Engineer: The target is a ketosteroid isomerase homolog from Nocardiaceae.

Target sequence: MGARRFPVVAVLVLAAASGCADEYAASPEPGRDEASIVDALNQWPRDFANKDVAAVCSLFAPDVVVIYPGTEDRNYDATCAQFQRVLTVPDRTFTYAAPEIAEVLVDGDLAAVRLVWPLTVTDASGTVLESVRESGVDVFRRQPDGSWKIHVSHAFPLTE

Starting binder: GDEEVRRYARDWLERVYRRIRREHPEATPEEVAEMMIEEMREVLKGKYAGQRAIWYEVLDEVHDEEERKRQ

Modelled complex:
């Protein structure tokens, strides 16, 4: 007989462990999901600055729709091709600063982020040719591997 | 698509270049490019904002080609 003496202690331990796990401290700290989303958004301008097309594209889900005034909606392939073009324009540098994140809403496997992306265009000498603030909403969806990717991006340039 | 946008941008920027040269016959090549960028910037505030990379590429192509013809 597996006379391991089921420790009476084992039974008592089960009872004792219950109270501390009730996560009454489930106070609304930024969730792990919110932190992951914010980290991905803050990393994206750095990947863009490094001209890392694969990393830049990887923020977007395979079924993404990117919506911008005056252009056709872009699927993943069209969005990634656009980033490739932007990152390879001769004698021009497109630079995004860290996004100004106004709001992050997470509910289950969906999230919505309201933000502004500061964009500058410079020439080969470093002269700023254009400064644009792009406002919008990014809808994120949790992927099968647990990562968060943009499912819908709806953005527009702010005019002053 | 992208090819249609490039064709439109080229036609537009060629017309802008010719007008600038007529209106500013003494402008340097750099001054002409600056004026072309200034006009293009207004277009890029509107419906072509999502295609600014194409427009910058085409601007440089047009400017280089037209300046070369002036030699």

Every structure and binding outcome here is computed rather than measured.

Classify the binder mutant Y56E as affinity-enhancing, affinity-reducing or neutral.

Analyst: Strongly affinity-reducing, by prediction. The binder's Y56, on helix 3, rests against target R92, V121 and L129 and hydrogen-bonds to target E130. With glutamate, no reliable binding mode emerges, plausibly because the ring is gone and a negative charge faces E130. The starting design remains our reference.

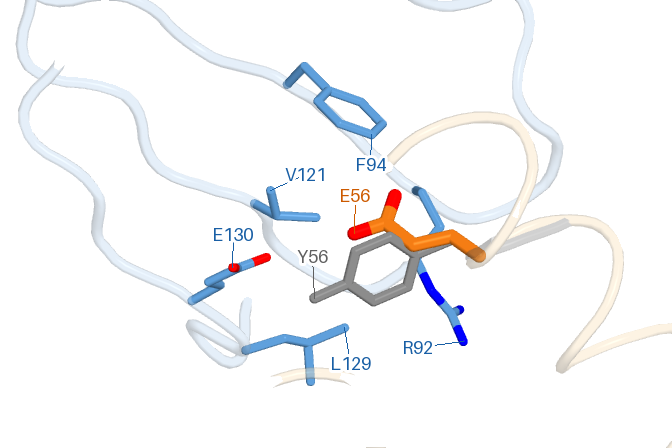
Y56E overlaid on the reference pose, with the old side chain gray, the new one orange, and target R92, F94, V121, L129 and E130 blue. These views use one predicted model apiece and draw its polar contacts as dashes; the discussion ignores those that don't recur across predictions.

Engineer: Does R6M improve affinity?

Analyst: No, predicted affinity drops sharply. The binder's R6, on helix 1, lies near target R85, so removing a like charge might seem helpful. Yet the methionine mutant cannot be placed confidently on the target, and the contacts don't explain why.

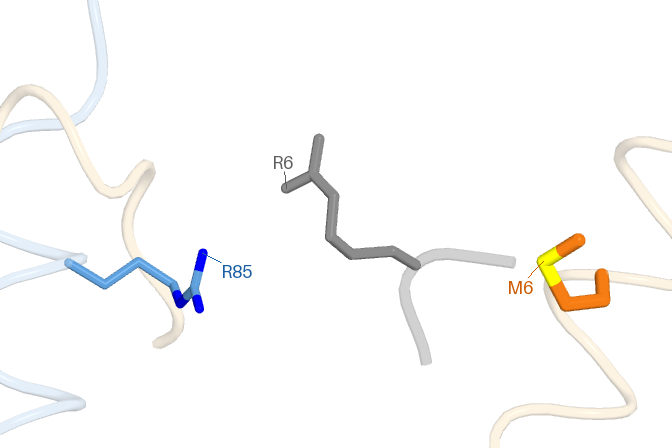
R6M overlaid on the reference pose, beside target R85.

Engineer: Does Y56F gain or lose affinity compared with the reference?

Analyst: It loses a great deal of predicted affinity. Phenylalanine keeps the ring but lacks the hydroxyl that bonds to target E130, and the complex becomes uncertain. This suggests that aromatic packing alone is insufficient here.

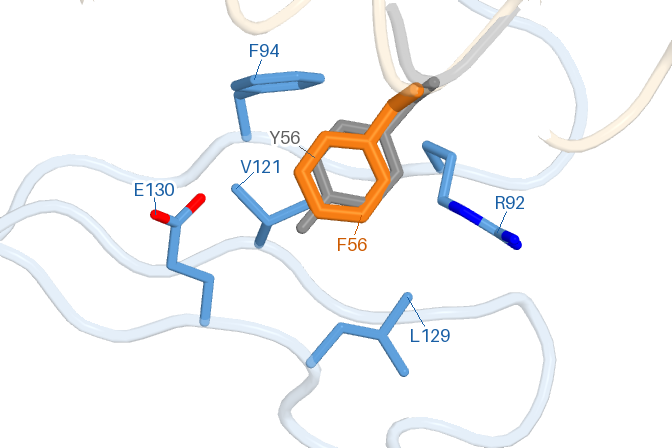
Y56F among target R92, F94, V121, L129 and E130.

Engineer: If the reference acquires D60I, which way does binding move?

Analyst: Far downward, in the prediction. The binder's D60, on helix 3, forms a salt bridge with target R92. Isoleucine offers that arginine no polar partner, which may be why the mutant finds no convincing fit.

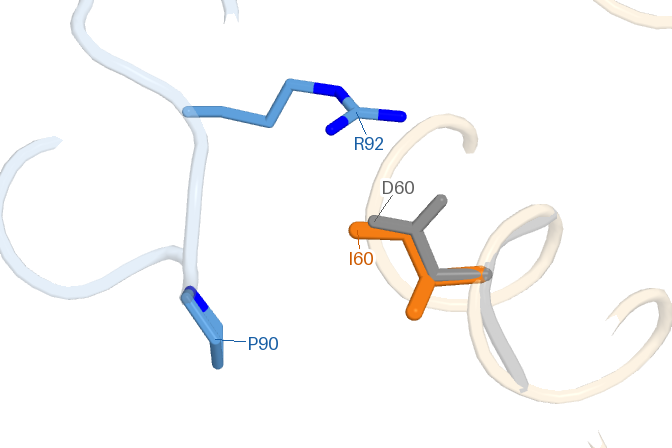
D60I superimposed on the reference pose, near target P90 and R92.

Engineer: Is binding better after D60W, or not?

Analyst: No, it's predicted to be much worse. Tryptophan can stack against arginine, but no dependable arrangement replaces the salt bridge to target R92. Its bulk may suit this target loop poorly.

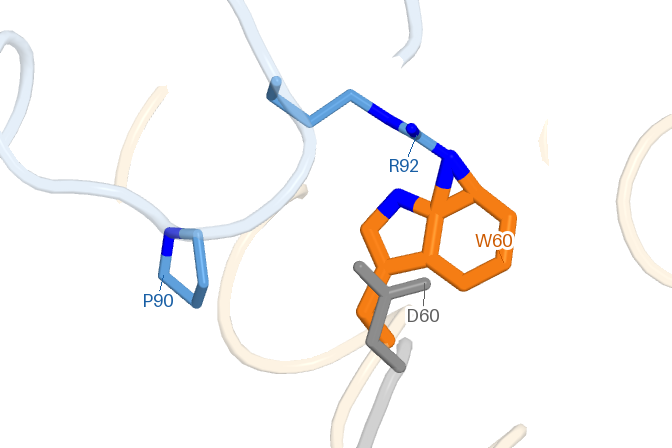
D60W with target P90 and R92.

Engineer: How would you classify L44G: enhancing, reducing or neutral?

Analyst: Neutral, as modelled. The binder's L44, on helix 2, only grazes target E130, and glycine has no persistent contact. Elsewhere, binder Q51 gains a hydrogen bond to target T71, while binder R52 gains one to target Y68 and a salt bridge to target E134. These bring no net benefit, so L44 stays.

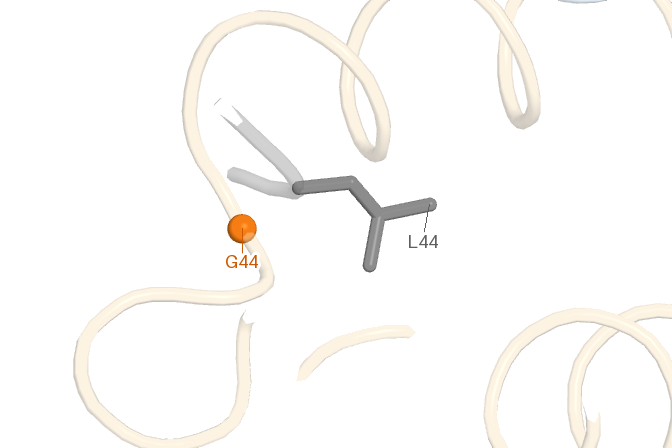
L44G with the earlier binder laid onto the new pose and no target residue close enough to draw.

Engineer: Can you tell me whether R52M improves affinity?

Analyst: Computed affinity falls steeply. The binder's R52, on helix 3, lies against target F94 and E130 and forms a salt bridge with the latter. Methionine is long but uncharged, and the mutant's placement becomes unreliable, suggesting that the charge pairing matters.

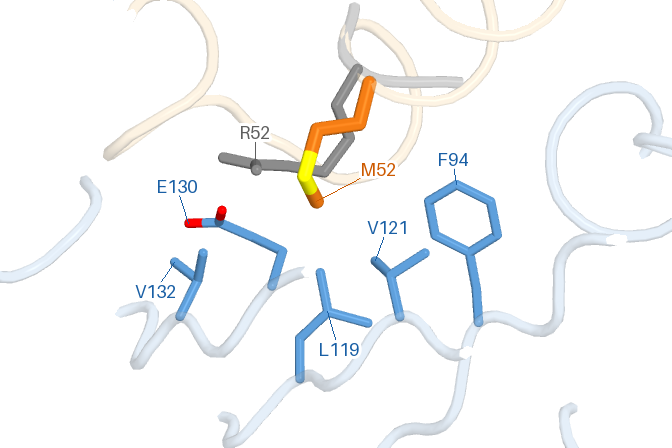
R52M among target F94, L119, V121, E130 and V132.

Engineer: Is Y56Q a gain or a loss?

Analyst: A large predicted loss. Glutamine can hydrogen-bond, yet no clear docking results. It probably cannot reproduce tyrosine's reach toward target E130 or its broad surface against target R92, V121 and L129.

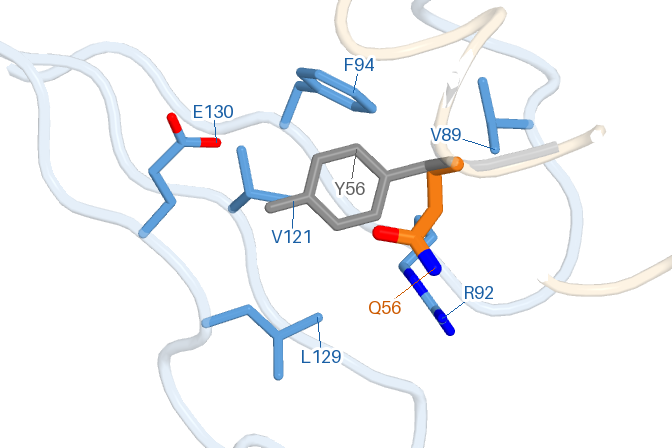
Y56Q overlaid on the reference pose, with target R92, V121, L129 and E130.

Engineer: Where would binding go with I54T?

Analyst: Probably nowhere; the prediction stays about flat. The binder's I54, on helix 3, leans on target R85, whereas the smaller threonine just brushes it. That packing appears dispensable, though the reference keeps isoleucine.

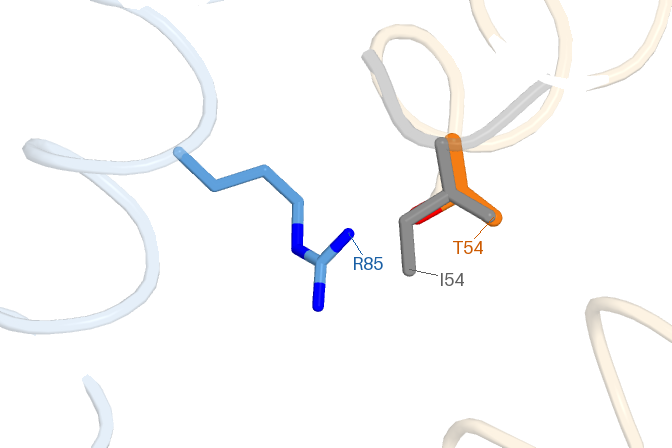
I54T beside target R85.

Engineer: Is binding better after E57Y?

Analyst: No, it's modelled as far worse. The binder's E57, on helix 3, makes a salt bridge with target R85 and touches target V89. Tyrosine leaves no trustworthy complex, perhaps because it removes the charge, adds bulk, or both.

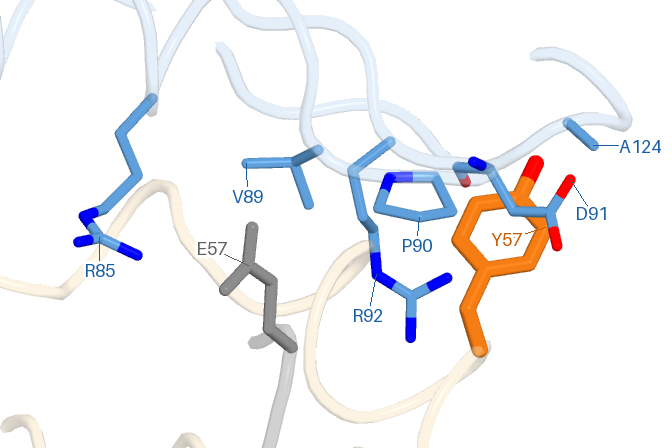
E57Y superimposed on the reference pose, near target R85, V89, P90 and R92.

Engineer: Classify E34R for me.

Analyst: Affinity-enhancing, by prediction. Binder position 34, on helix 2, has no lasting target contact as either glutamate or arginine, so direct contacts don't explain the benefit of reversing its charge. E34R is carried forward into the reference.

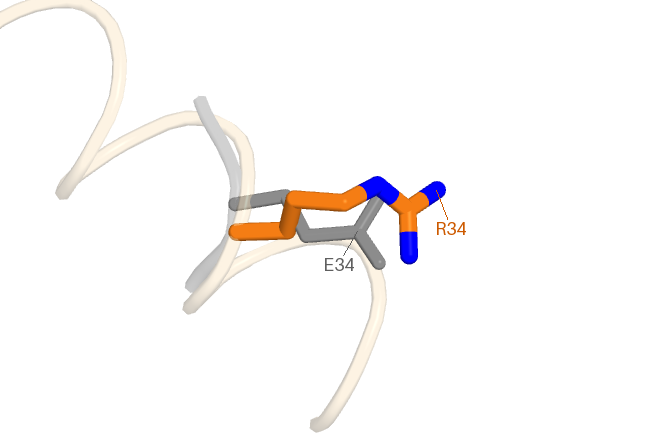
E34R, with no target residue near enough to show.

Engineer: Does D60Y improve on that reference?

Analyst: No, expected affinity drops heavily. The salt bridge to target R92 goes, and no credible binding mode remains. As with isoleucine and tryptophan, a larger, more hydrophobic side chain seems unsuitable here.

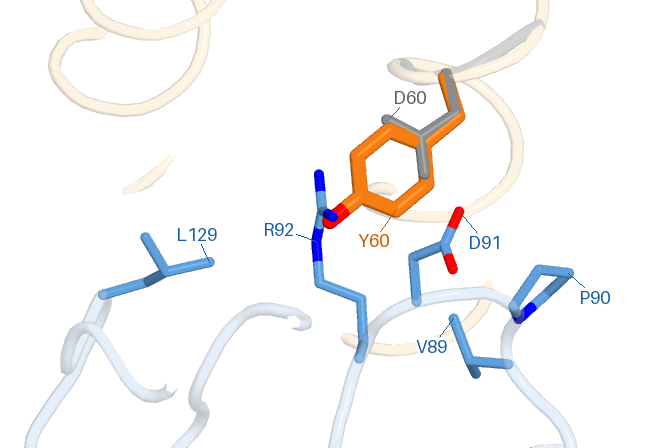
D60Y overlaid on the reference pose, with target V89, P90, D91 and R92.

Engineer: Does Q51Y gain or lose affinity?

Analyst: It gains predicted affinity. The binder's Q51, in the loop before helix 3, hydrogen-bonds to the backbone of target G70 and sits against target T71. Tyrosine gives up that bond but keeps the T71 contact, where its flat ring may pack better. Q51Y joins E34R in the reference.

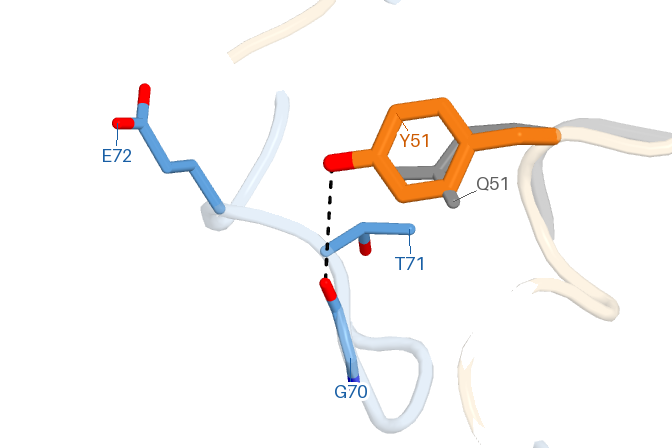
Q51Y beside target G70, T71 and E72.

Engineer: Suppose the reference acquires D60N. Which direction does binding move?

Analyst: Upward, the prediction says. Asparagine trades the salt bridge with target R92 for a hydrogen bond, and also bonds to the backbone of target P90. Its amide can donate to a backbone carbonyl, as charged aspartate cannot, so compact hydrogen bonding seems more valuable here than charge. The reference is now E34R+Q51Y+D60N.

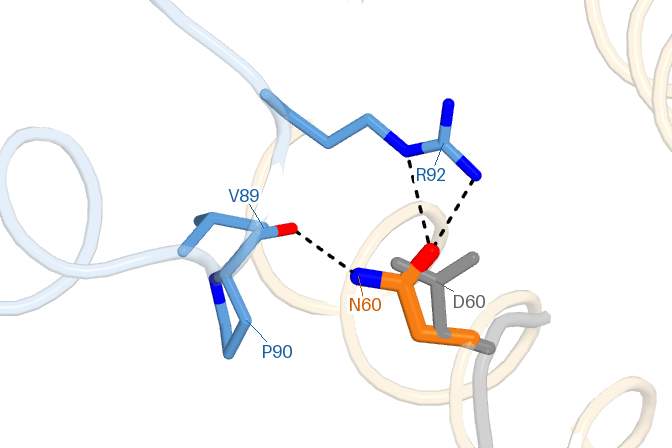
D60N with target V89, P90 and R92.

Engineer: Is binding better after E14L, or not?

Analyst: Not better; computed binding is essentially unchanged. Neither side chain at binder position 14, on helix 1, engages the target consistently. The mutation isn't kept.

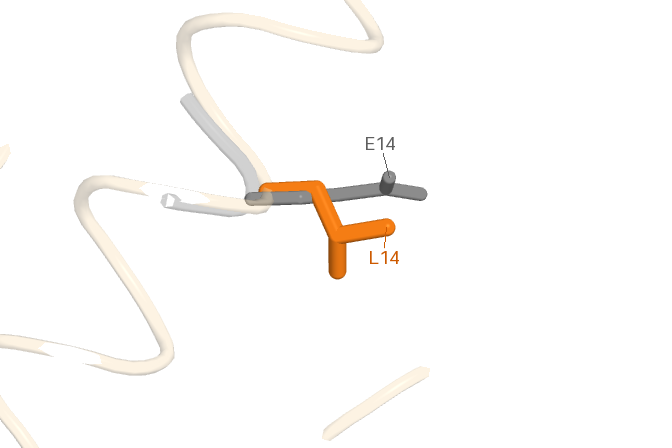
E14L, with no target residue within drawing range.

Engineer: Is A53M enhancing, reducing or neutral?

Analyst: Affinity-reducing, as modelled. The binder's A53, on helix 3, nestles against target R85 and V86. Methionine reaches target Q82, F83, V86, F94 and Y96, but other contacts shift. Binder D2 switches its salt bridge from target R85 to R74, binder I54 leaves R85, and target V89 meets binder N60 instead of E57. Binder D64 also approaches the like-charged target D91. The longer side chain may push the binder out of a better seating, so alanine stays.

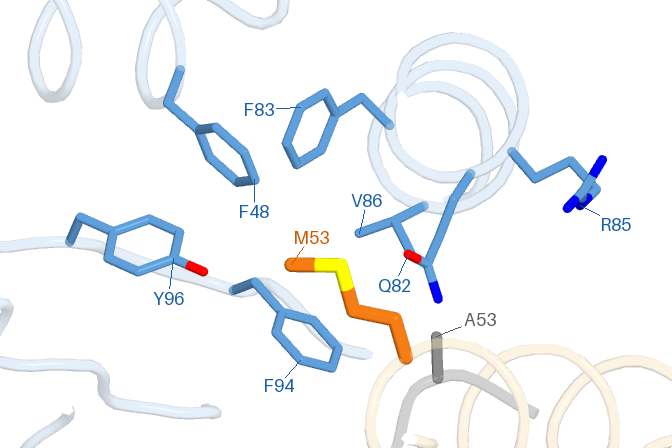
A53M among target Q82, F83, R85, V86, F94 and Y96.

Engineer: Does N60Q improve affinity?

Analyst: No, predicted affinity drops. Glutamine retains the hydrogen bond to target R92 but loses the one to the target's P90 backbone. Its extra methylene probably misplaces the amide, and the reference keeps asparagine.

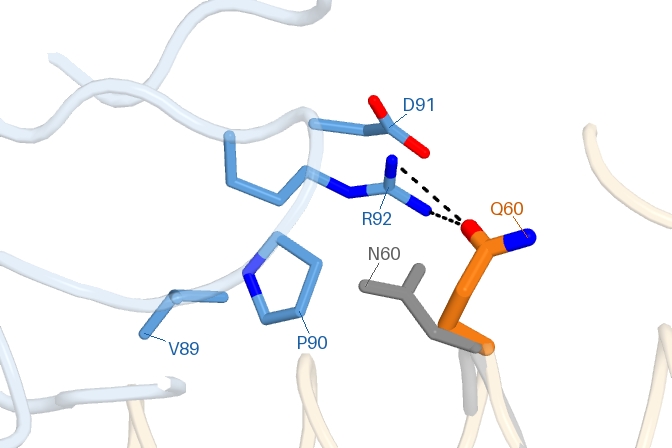
N60Q with target V89, P90, D91 and R92.

Engineer: Does Y56V gain or lose against the reference?

Analyst: It loses heavily in predicted affinity. In this reference, binder Y56 contacts target R92, V121 and E130, still hydrogen-bonding to E130. Valine yields no well-defined complex, consistent with a need for both ring and hydroxyl.

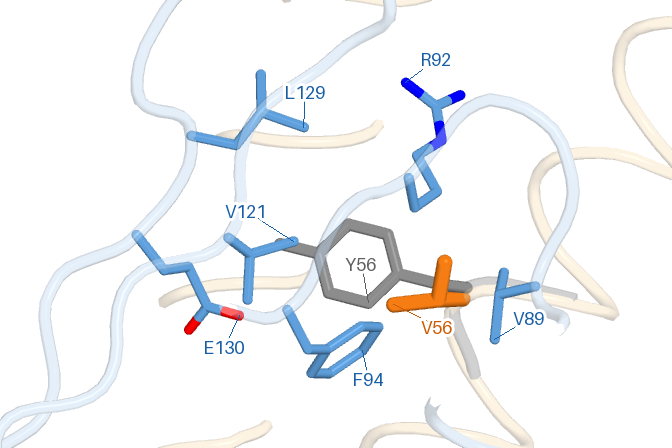
Y56V superimposed on the reference pose, with target R92, V121, L129 and E130.

Engineer: Which way would V5L move binding?

Analyst: Downward, by prediction. Neither valine nor leucine at binder position 5, on helix 1, stays in touch with the target, so the contacts leave this loss unexplained. Valine is retained.

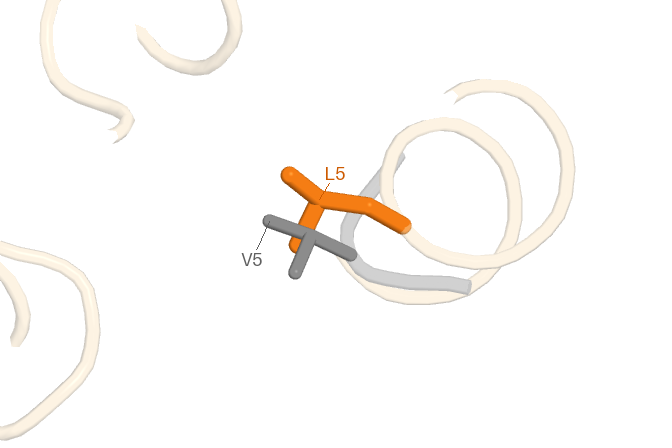
V5L, with no target residue close enough to appear.

Engineer: Which design comes out best overall?

Analyst: E34R+Q51Y+D60N, which has a confidently modelled interface and is predicted to bind far better than the starting design.

Its sequence: GDEEVRRYARDWLERVYRRIRREHPEATPEEVARMMIEEMREVLKGKYAGYRAIWYEVLNEVHDEEERKRQ

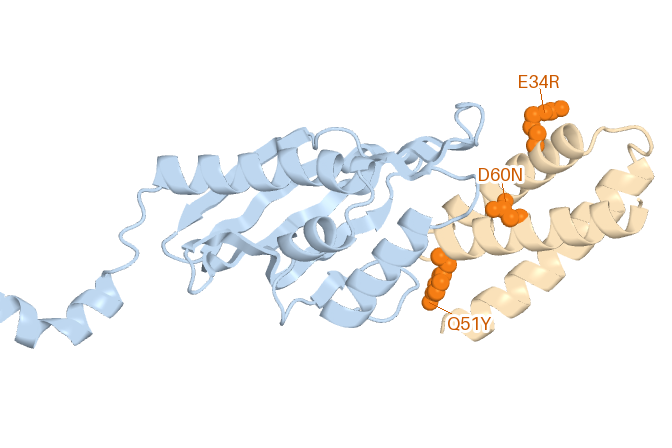
The whole final complex, with the target pale blue, the binder pale orange, and the E34R, Q51Y and D60N side chains as orange spheres.

Engineer: What does this target want from a binder?

Analyst: The predictions favor an interface carried by binder helix 3. Position 52 suits a positive side chain that pairs with target E130, and 56 suits tyrosine, with its ring against target R92 and V121 and its hydroxyl at E130. They favor small alanine at 53 against target R85 and V86, glutamate at 57 for R85, and asparagine at 60 to link target P90 and R92. In the preceding binder loop, tyrosine at 51 suits target T71.

Around that core, binder D2 pairs with target R85, and binder I37 and R41 meet target L129, though no mutant tests them. The predictions also prefer binder V5, R6 and R34 for reasons the contacts don't reveal, while E14L, L44G and I54T are tolerated.

They argue against removing the ring or hydroxyl at binder position 56, swapping the charges at 52 or 57 for hydrophobic groups, lengthening 53, or putting anything longer or greasier at 60.